# Fitting a helical minibinder to a pentapeptide repeat protein

How can a small helical protein cover a surface where greasy and charged side chains lie close together? The site on this Xanthomonas pentapeptide repeat-containing protein is built from loops that mix hydrophobic residues with arginines, aspartates and exposed backbone. A binder must bury the hydrophobic groups without leaving polar ones unpartnered.

Target sequence: MGEQVIRIQCQDGNVLELPVDVLAKADFTGGNFHRAVFTQENLEESDFSDADLRGSLLDGANLRRGVLKGARLMNALLVNAVMEGCDLRNSSLVGAVLDGADLRNSDLSDADIAFSSLKKADVRGAKFLCKRIESADLQGLVFDEATIFPDGWVPGRGMLE

Starting binder, 63 residues: MKIKKEDFTIEELAEILSKIIKKTDDMSGDELIDFENSPEMGFLKQLGFKTPAEVKLYGHRIQ

In silico complex, binder last:
Amino acid sequence: MGEQVIRIQCQDGNVLELPVDVLAKADFTGGNFHRAVFTQENLEESDFSDADLRGSLLDGANLRRGVLKGARLMNALLVNAVMEGCDLRNSSLVGAVLDGADLRNSDLSDADIAFSSLKKADVRGAKFLCKRIESADLQGLVFDEATIFPDGWVPGRGMLE
Amino acid sequence: MKIKKEDFTIEELAEILSKIIKKTDDMSGDELIDFENSPEMGFLKQLGFKTPAEVKLYGHRIQ
């Protein structure tokens, strides 16, 4: 535990006092960040495994190479977040907004993206092996030949009939 | 029961949207999936939102 405290606002007016010197490379596993405001924060390589991030604001945040395995990101705002190389396995992104997010080389295996929006998100090189892809808004999704999609699902055509 | 946008002032609308957001921010994934059938979700769709979280793109100015 560091000698400094960083204060993070919550949308309800509460303040989280985090016992860290910096937010990057921090251990936030299992933490409660419900409705926390991380807009444009540097969270690079931080570990949010199994954390509660429901309804949080992560728009424009730098989460590059972060660990979000099992994280609860329901209703989170991740517009334009930098999430290159993130581990999102088994996370819940139900209802989340990831429009314009940089998800290059990320691992979304078994992530639940029901009713989420990923308009213009960049998933080049990603393991886009998410669940409930059919209800997500993928308009303008950026992908390449290295992107791995769920079996039986084709970009622009949806699930093969 | 359906909620109609034209029945509200801008201030009343912001209050309604704020309450919906607070409610949905407390939900599990399964609850949010079920929320798709709620009158509140119907109201959000009438306003042009596809998900409760989309309100936050405009709610930064409301909150």

All structures and outcomes here are computed, not measured, with binding judged by how a structure prediction model rates each variant's interface. Each trial builds on the best design so far and is compared with it. Residues belong to the binder unless marked as the target's.

## Helices 2 and 4

Trial 1. What does E36->I/A53->L/H60->W do to the starting design?

Prediction: The variant is a much poorer predicted binder and is dropped. I36 rests against target F115, as the glutamate did. In helix 4, L53 trades target N75 for target A96 and V97, while W60 moves from target L77 to target L57. K56 loses its hydrogen bond to the backbone of target N75, so the added bulk may disturb this helix's seating.

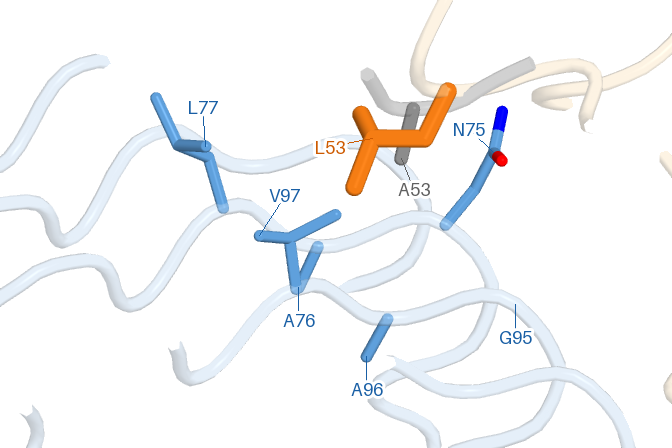
A53->L near target N75, A96 and V97, with the old side chain gray, the new one orange and target residues blue. These views use one predicted model apiece and draw its polar contacts as dashes; the discussion ignores those that don't recur across predictions.

Trial 2. How does the binder respond to D30->W/P52->Y?

Prediction: The pair is predicted to be severely damaging and is discarded. Originally D30 just grazes target R132, and P52 target N75. The variant cannot be placed reliably on the target, so there are no new contacts to interpret. Either large ring might be hard to accommodate.

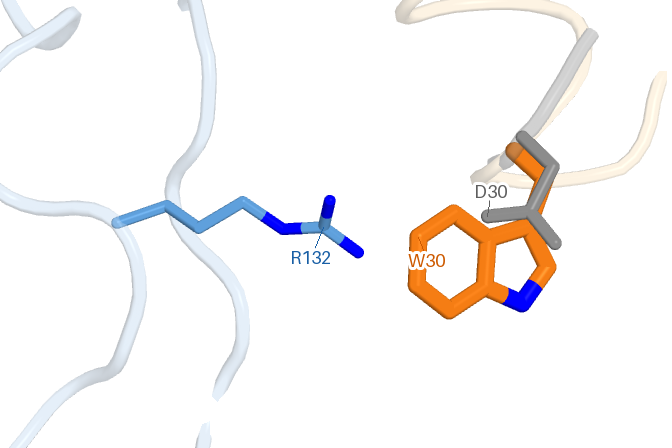
D30->W near target R132, with the variant laid onto the earlier design's pose.

Trial 3. What follows from E36->V/K56->A?

Prediction: This is a poorer predicted binder, so the starting design stays. V36 preserves the contact with target F115. K56 hydrogen-bonds to the backbone of target G55 and N75 and lies against target L57 and L77, whereas alanine only brushes target L77. Losing lysine's long hydrocarbon stem and hydrogen-bonding tip is the likelier cause.

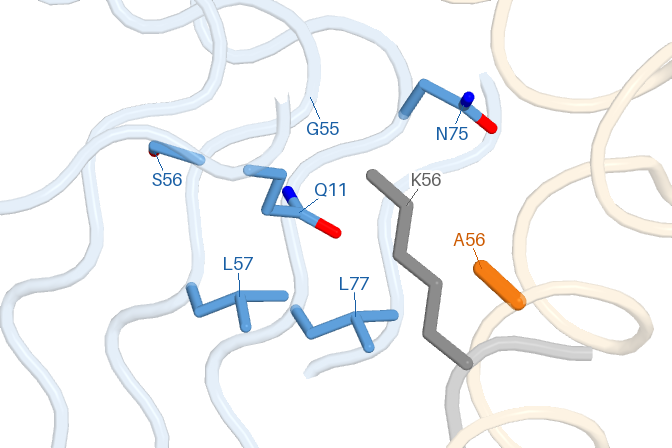
K56->A near target G55, L57, N75 and L77.

Trial 4. What happens with D30->E/E36->Q, both in helix 2?

Prediction: These swaps are predicted to be advantageous and are carried forward. Glutamate, one carbon longer than aspartate, turns a glancing contact with target R132 into a salt bridge. Q36 sheds a charge while staying against target F115. The extra reach is a plausible explanation, though the neutral amide may contribute too.

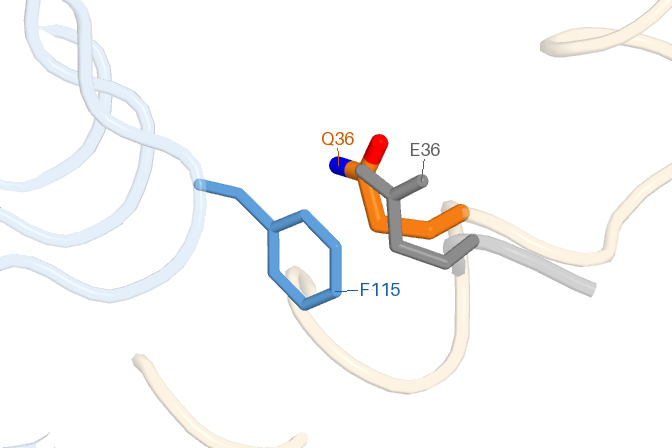
E36->Q beside target F115.

## Helix 1 and the polar loops

Trial 5. How does I21->L/D25->E/Q36->E fare?

Prediction: It gives a much poorer predicted binder and is set aside. D25 lies against target R35 and G55, forming a salt bridge with the arginine, a hydrogen bond to target N75 and a backbone hydrogen bond to target H34. E25 keeps all but the bond to target N75, and K56 also loses its bond to that residue's backbone. L21 gives up faint contacts with target R35 and N75, while E36 returns a charge beside target F115. New polar contacts from K22, T24 and D26 apparently do not compensate.

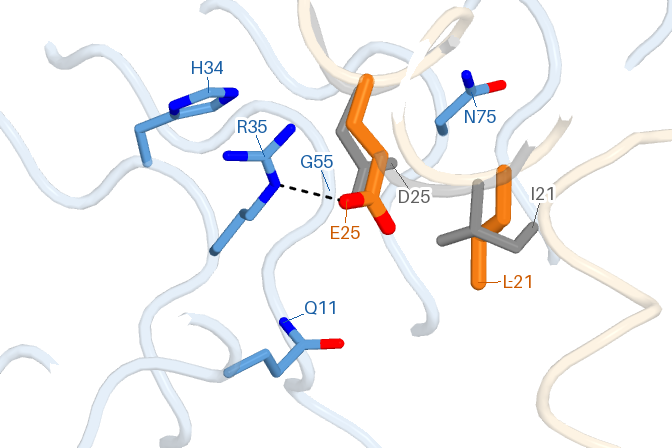
D25->E and I21->L near target H34, R35, G55 and N75.

Trial 6. What is the effect of T51->Q/A53->N?

Prediction: A large loss in predicted binding rules the pair out. Q51 retains only a light touch on target F115, losing those on target G95 and V97. N53 keeps alanine's contact with target N75, reaches target V97 and hydrogen-bonds to the backbone of target G95. However, I33 leaves target R132, and K56 approaches the similarly charged target R35. The larger side chains may shift the binder unfavorably.

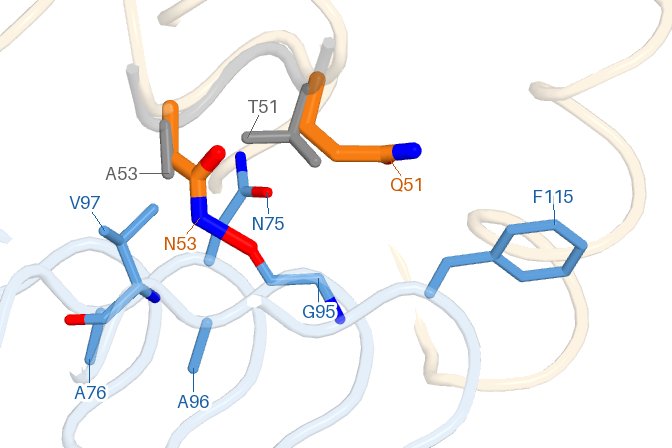
A53->N and T51->Q near target N75, G95, V97 and F115.

Trial 7. Where does D25->T/M27->Y lead?

Prediction: The change is predicted to be highly damaging and is not kept. No dependable binding geometry emerges. Threonine lacks the charge that pairs D25 with target R35, a reasonable suspect. Yet tyrosine also replaces a methionine that skims target R54 and M74, and the effects cannot be separated.

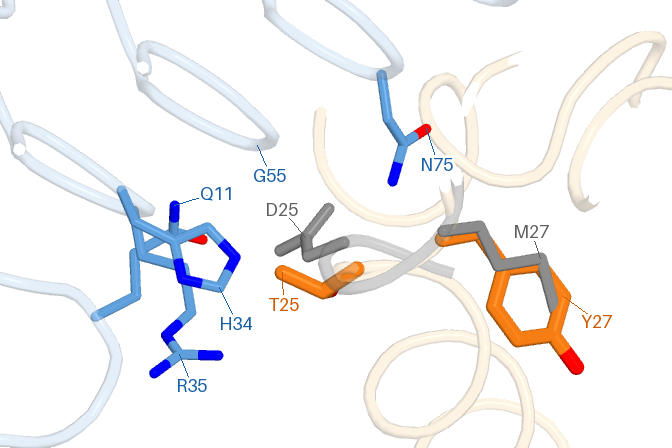
D25->T and M27->Y near target H34, R35, G55 and N75.

Trial 8. What comes of K22->E/D26->E?

Prediction: Both together are predicted to be tolerated, with no real change, and the best design so far stands. Despite its reversed charge, position 22 still only grazes target R35. E26 keeps the backbone hydrogen bond to target R54 but loses aspartate's bond to target H34, which suggests that this bond is dispensable.

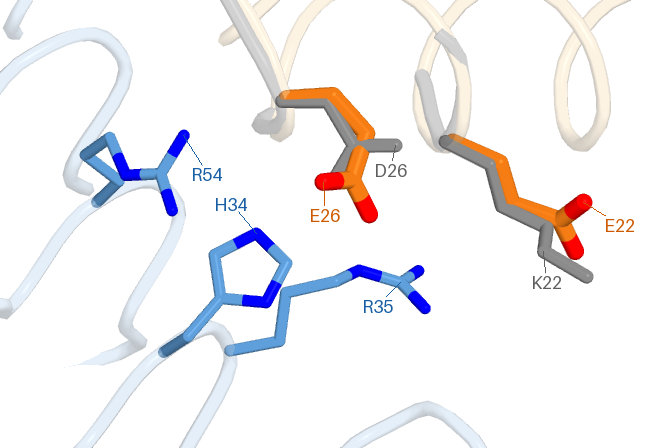
D26->E and K22->E near target H34, R35 and R54.

Trial 9. How about I3->K/K22->E/D26->N?

Prediction: The variant is a better predicted binder and becomes the best design so far. E22 now settles against target R35, a suitable neighbor for an acid. N26 keeps the backbone bond to target R54 but not the bond to target H34, and position 3 has no lasting contact before or after. Elsewhere T51 meets target F115, and A53 shifts from target N75 to target G95 and S116. Since K22->E also appeared in the unchanged result of trial 8, it cannot simply take the credit.

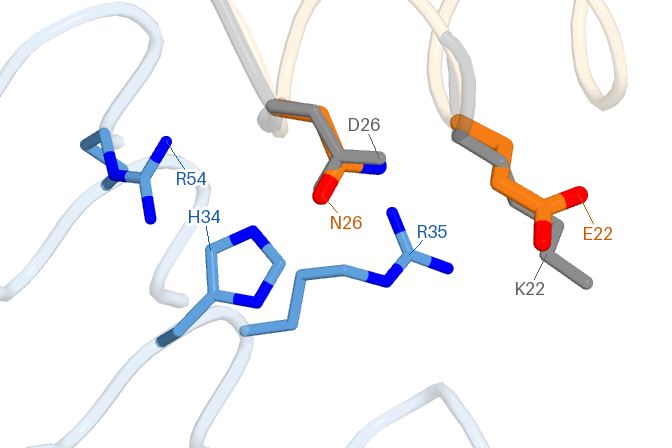
D26->N and K22->E near target H34, R35 and R54.

Trial 10. What does T24->L/F43->E do?

Prediction: Predicted binding is essentially unchanged, and the swaps are not adopted. Leucine cannot make threonine's side-chain hydrogen bond and merely brushes target N75, while N26 gains a hydrogen bond to target H34. One may offset the other. Position 43, in helix 3, makes no steady contact either way.

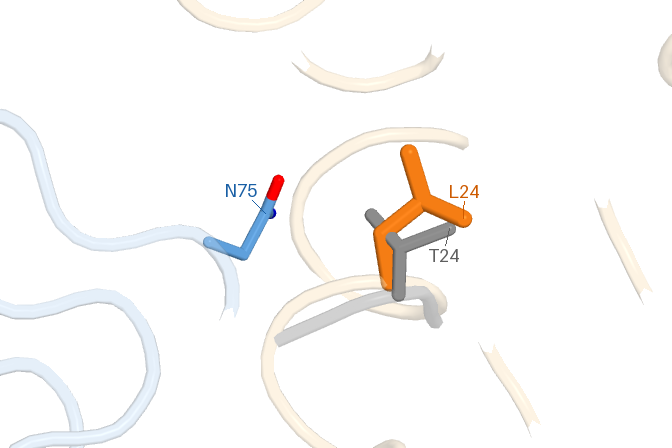
T24->L beside target N75.

## The hydrophobic face and its surroundings

Trial 11. What results from Q36->F/Y58->F/H60->I?

Prediction: The set is predicted to be damaging and is dropped. F36 adds target G95 to the existing contact with target F115, but I60 loses histidine's hold on target L57 and L77. Position 58 remains off the interface. T51 and A53 give up the contacts gained in trial 9, and K50 nears the positive target K119. Extra hydrophobicity does not seem to make up for the altered fit.

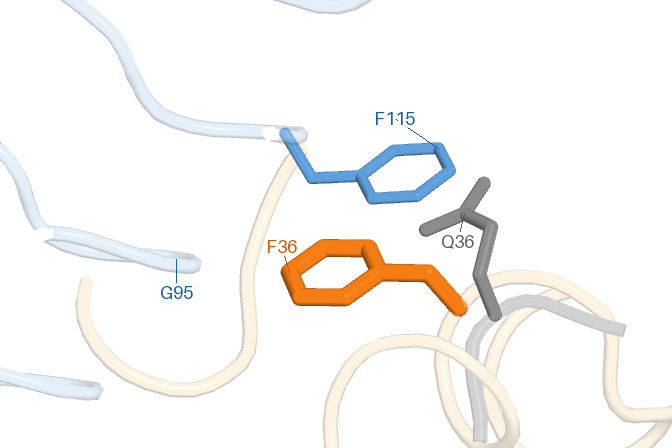
Q36->F near target G95 and F115.

Trial 12. How does K2->N/T24->L/N37->S compare?

Prediction: This poorer predicted binder is not retained. L24 again trades the hydrogen bond to target N75 for a slight touch, as in trial 10, where predicted binding held steady. Positions 2 and 37 have no lasting target contact in either form, so the contacts do not explain the decline.

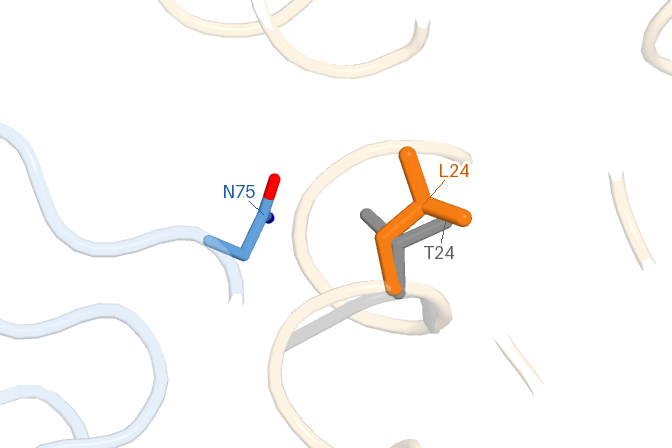
T24->L next to target N75.

Trial 13. What happens with K45->R/L47->M/G59->F?

Prediction: These swaps are predicted to be damaging and are left behind. None of the positions, in helices 3 and 4, touches the target steadily before or after. I33 gains target V94, while A53 loses target G95 and S116. Any effect is presumably indirect, perhaps through the way the helices fit together.

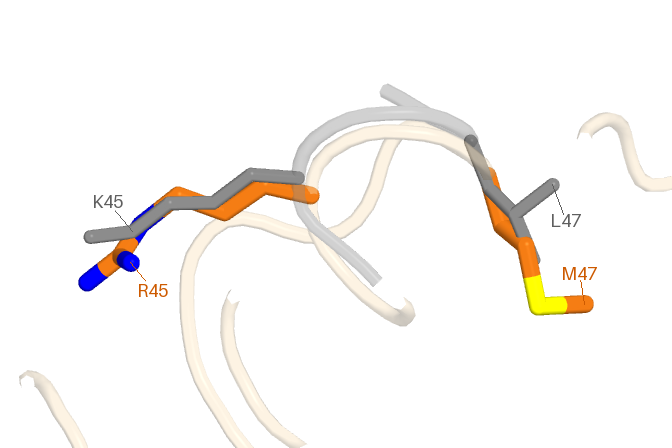
K45->R and L47->M, with no target residue close enough to be drawn.

Trial 14. What follows from T24->L/N37->S/P52->T?

Prediction: The combination is predicted to be advantageous and is carried forward. L24 again only skims target N75, and S37 stays clear of the target. T52 keeps proline's light contacts with target N75 and G95 but not with target F115. N26 bonds to target H34 and I33 reaches target V94, although T51 and A53 lose their trial 9 contacts. Threonine frees the backbone from proline's ring, which may help helix 4 settle. This remains an inference, because the variant differs from trial 12 at both positions 2 and 52.

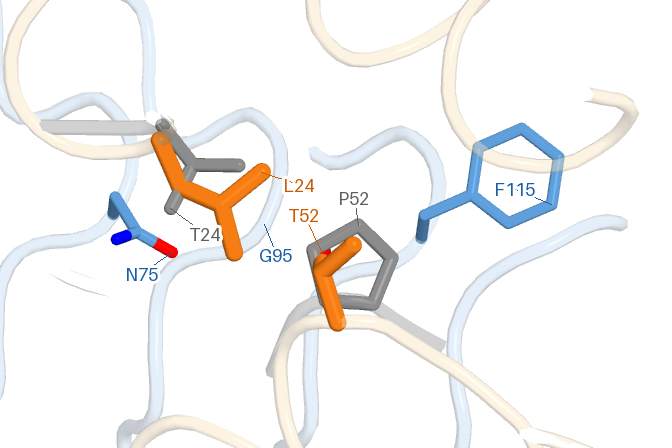
P52->T and T24->L near target N75, G95 and F115.

## Where helices 1 and 4 meet the target

Trial 15. What is the effect of L24->T/D25->Q/H60->V?

Prediction: The result is a far poorer predicted binder and is discarded. T24 makes a backbone hydrogen bond to target N75, and V60 keeps the contact with target L77. Neutral Q25 still bonds to target H34 and R35, but loses the salt bridge and its contacts with target G55 and N75. K56 also lets go of target N75. A new salt bridge from E22 to target R35 seems unable to replace that network.

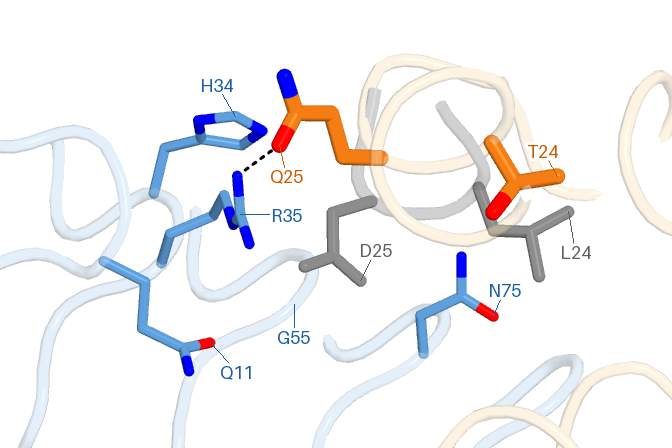
D25->Q and L24->T near target H34, R35, G55 and N75.

Trial 16. How does D25->L/L57->V fare?

Prediction: The pair is predicted to be very damaging and is rejected. The model finds no trustworthy placement for it. Leucine offers neither the charge nor the side-chain hydrogen bonding that D25 presents to target R35 and N75. Valine also shortens a side chain that rested against target V97, so it may share the blame.

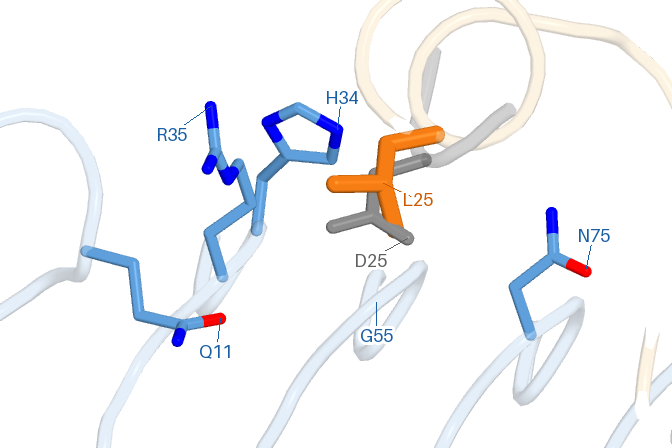
D25->L near target H34, R35, G55 and N75.

## The resulting interface

The overall best comes from trial 14 and carries I3->K/K22->E/T24->L/D26->N/D30->E/E36->Q/N37->S/P52->T. It is a far better predicted binder than the start, and its interface is modelled with confidence.

Final binder: MKKKKEDFTIEELAEILSKIIEKLDNMSGEELIDFQSSPEMGFLKQLGFKTTAEVKLYGHRIQ

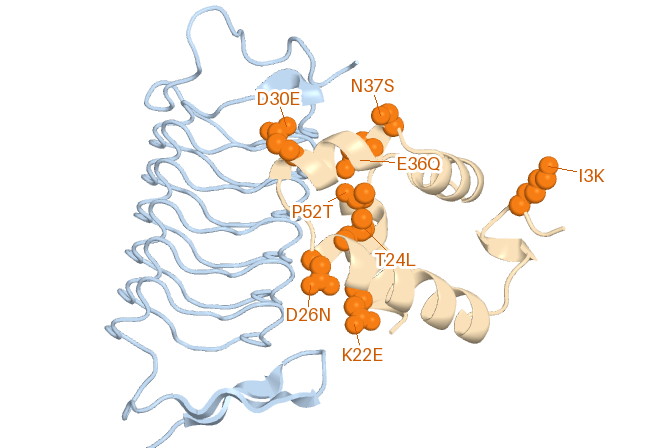
The final complex, with the target pale blue, the binder pale orange and side chains that differ from the start shown as orange spheres.

## What the target wants

The predictions favor a short acid at binder position 25, where aspartate links target R35 and N75. Every variant replacing it, even with glutamate, is a much poorer predicted binder, although each carries other swaps too. Lysine suits position 56, bonding to the backbone of target G55 and N75 while its stem covers target L77 and V97.

Hydrophobic L32 and I33 cover target M74, V94, A114 and F115, while L57 meets target V97 and H60 meets target L77. Around them, the favored design has E30 reaching target R132, neutral Q36 against target F115, N26 bonded to target H34 and R54, and E22 beside target R35.

The predictions argue against enlarging A53, truncating K56, replacing H60 or adding aromatic bulk indiscriminately, though all this evidence comes from combined swaps. They also caution against assuming that positions away from the target are free to change, or that an extra contact makes up for a disturbed network around target N75.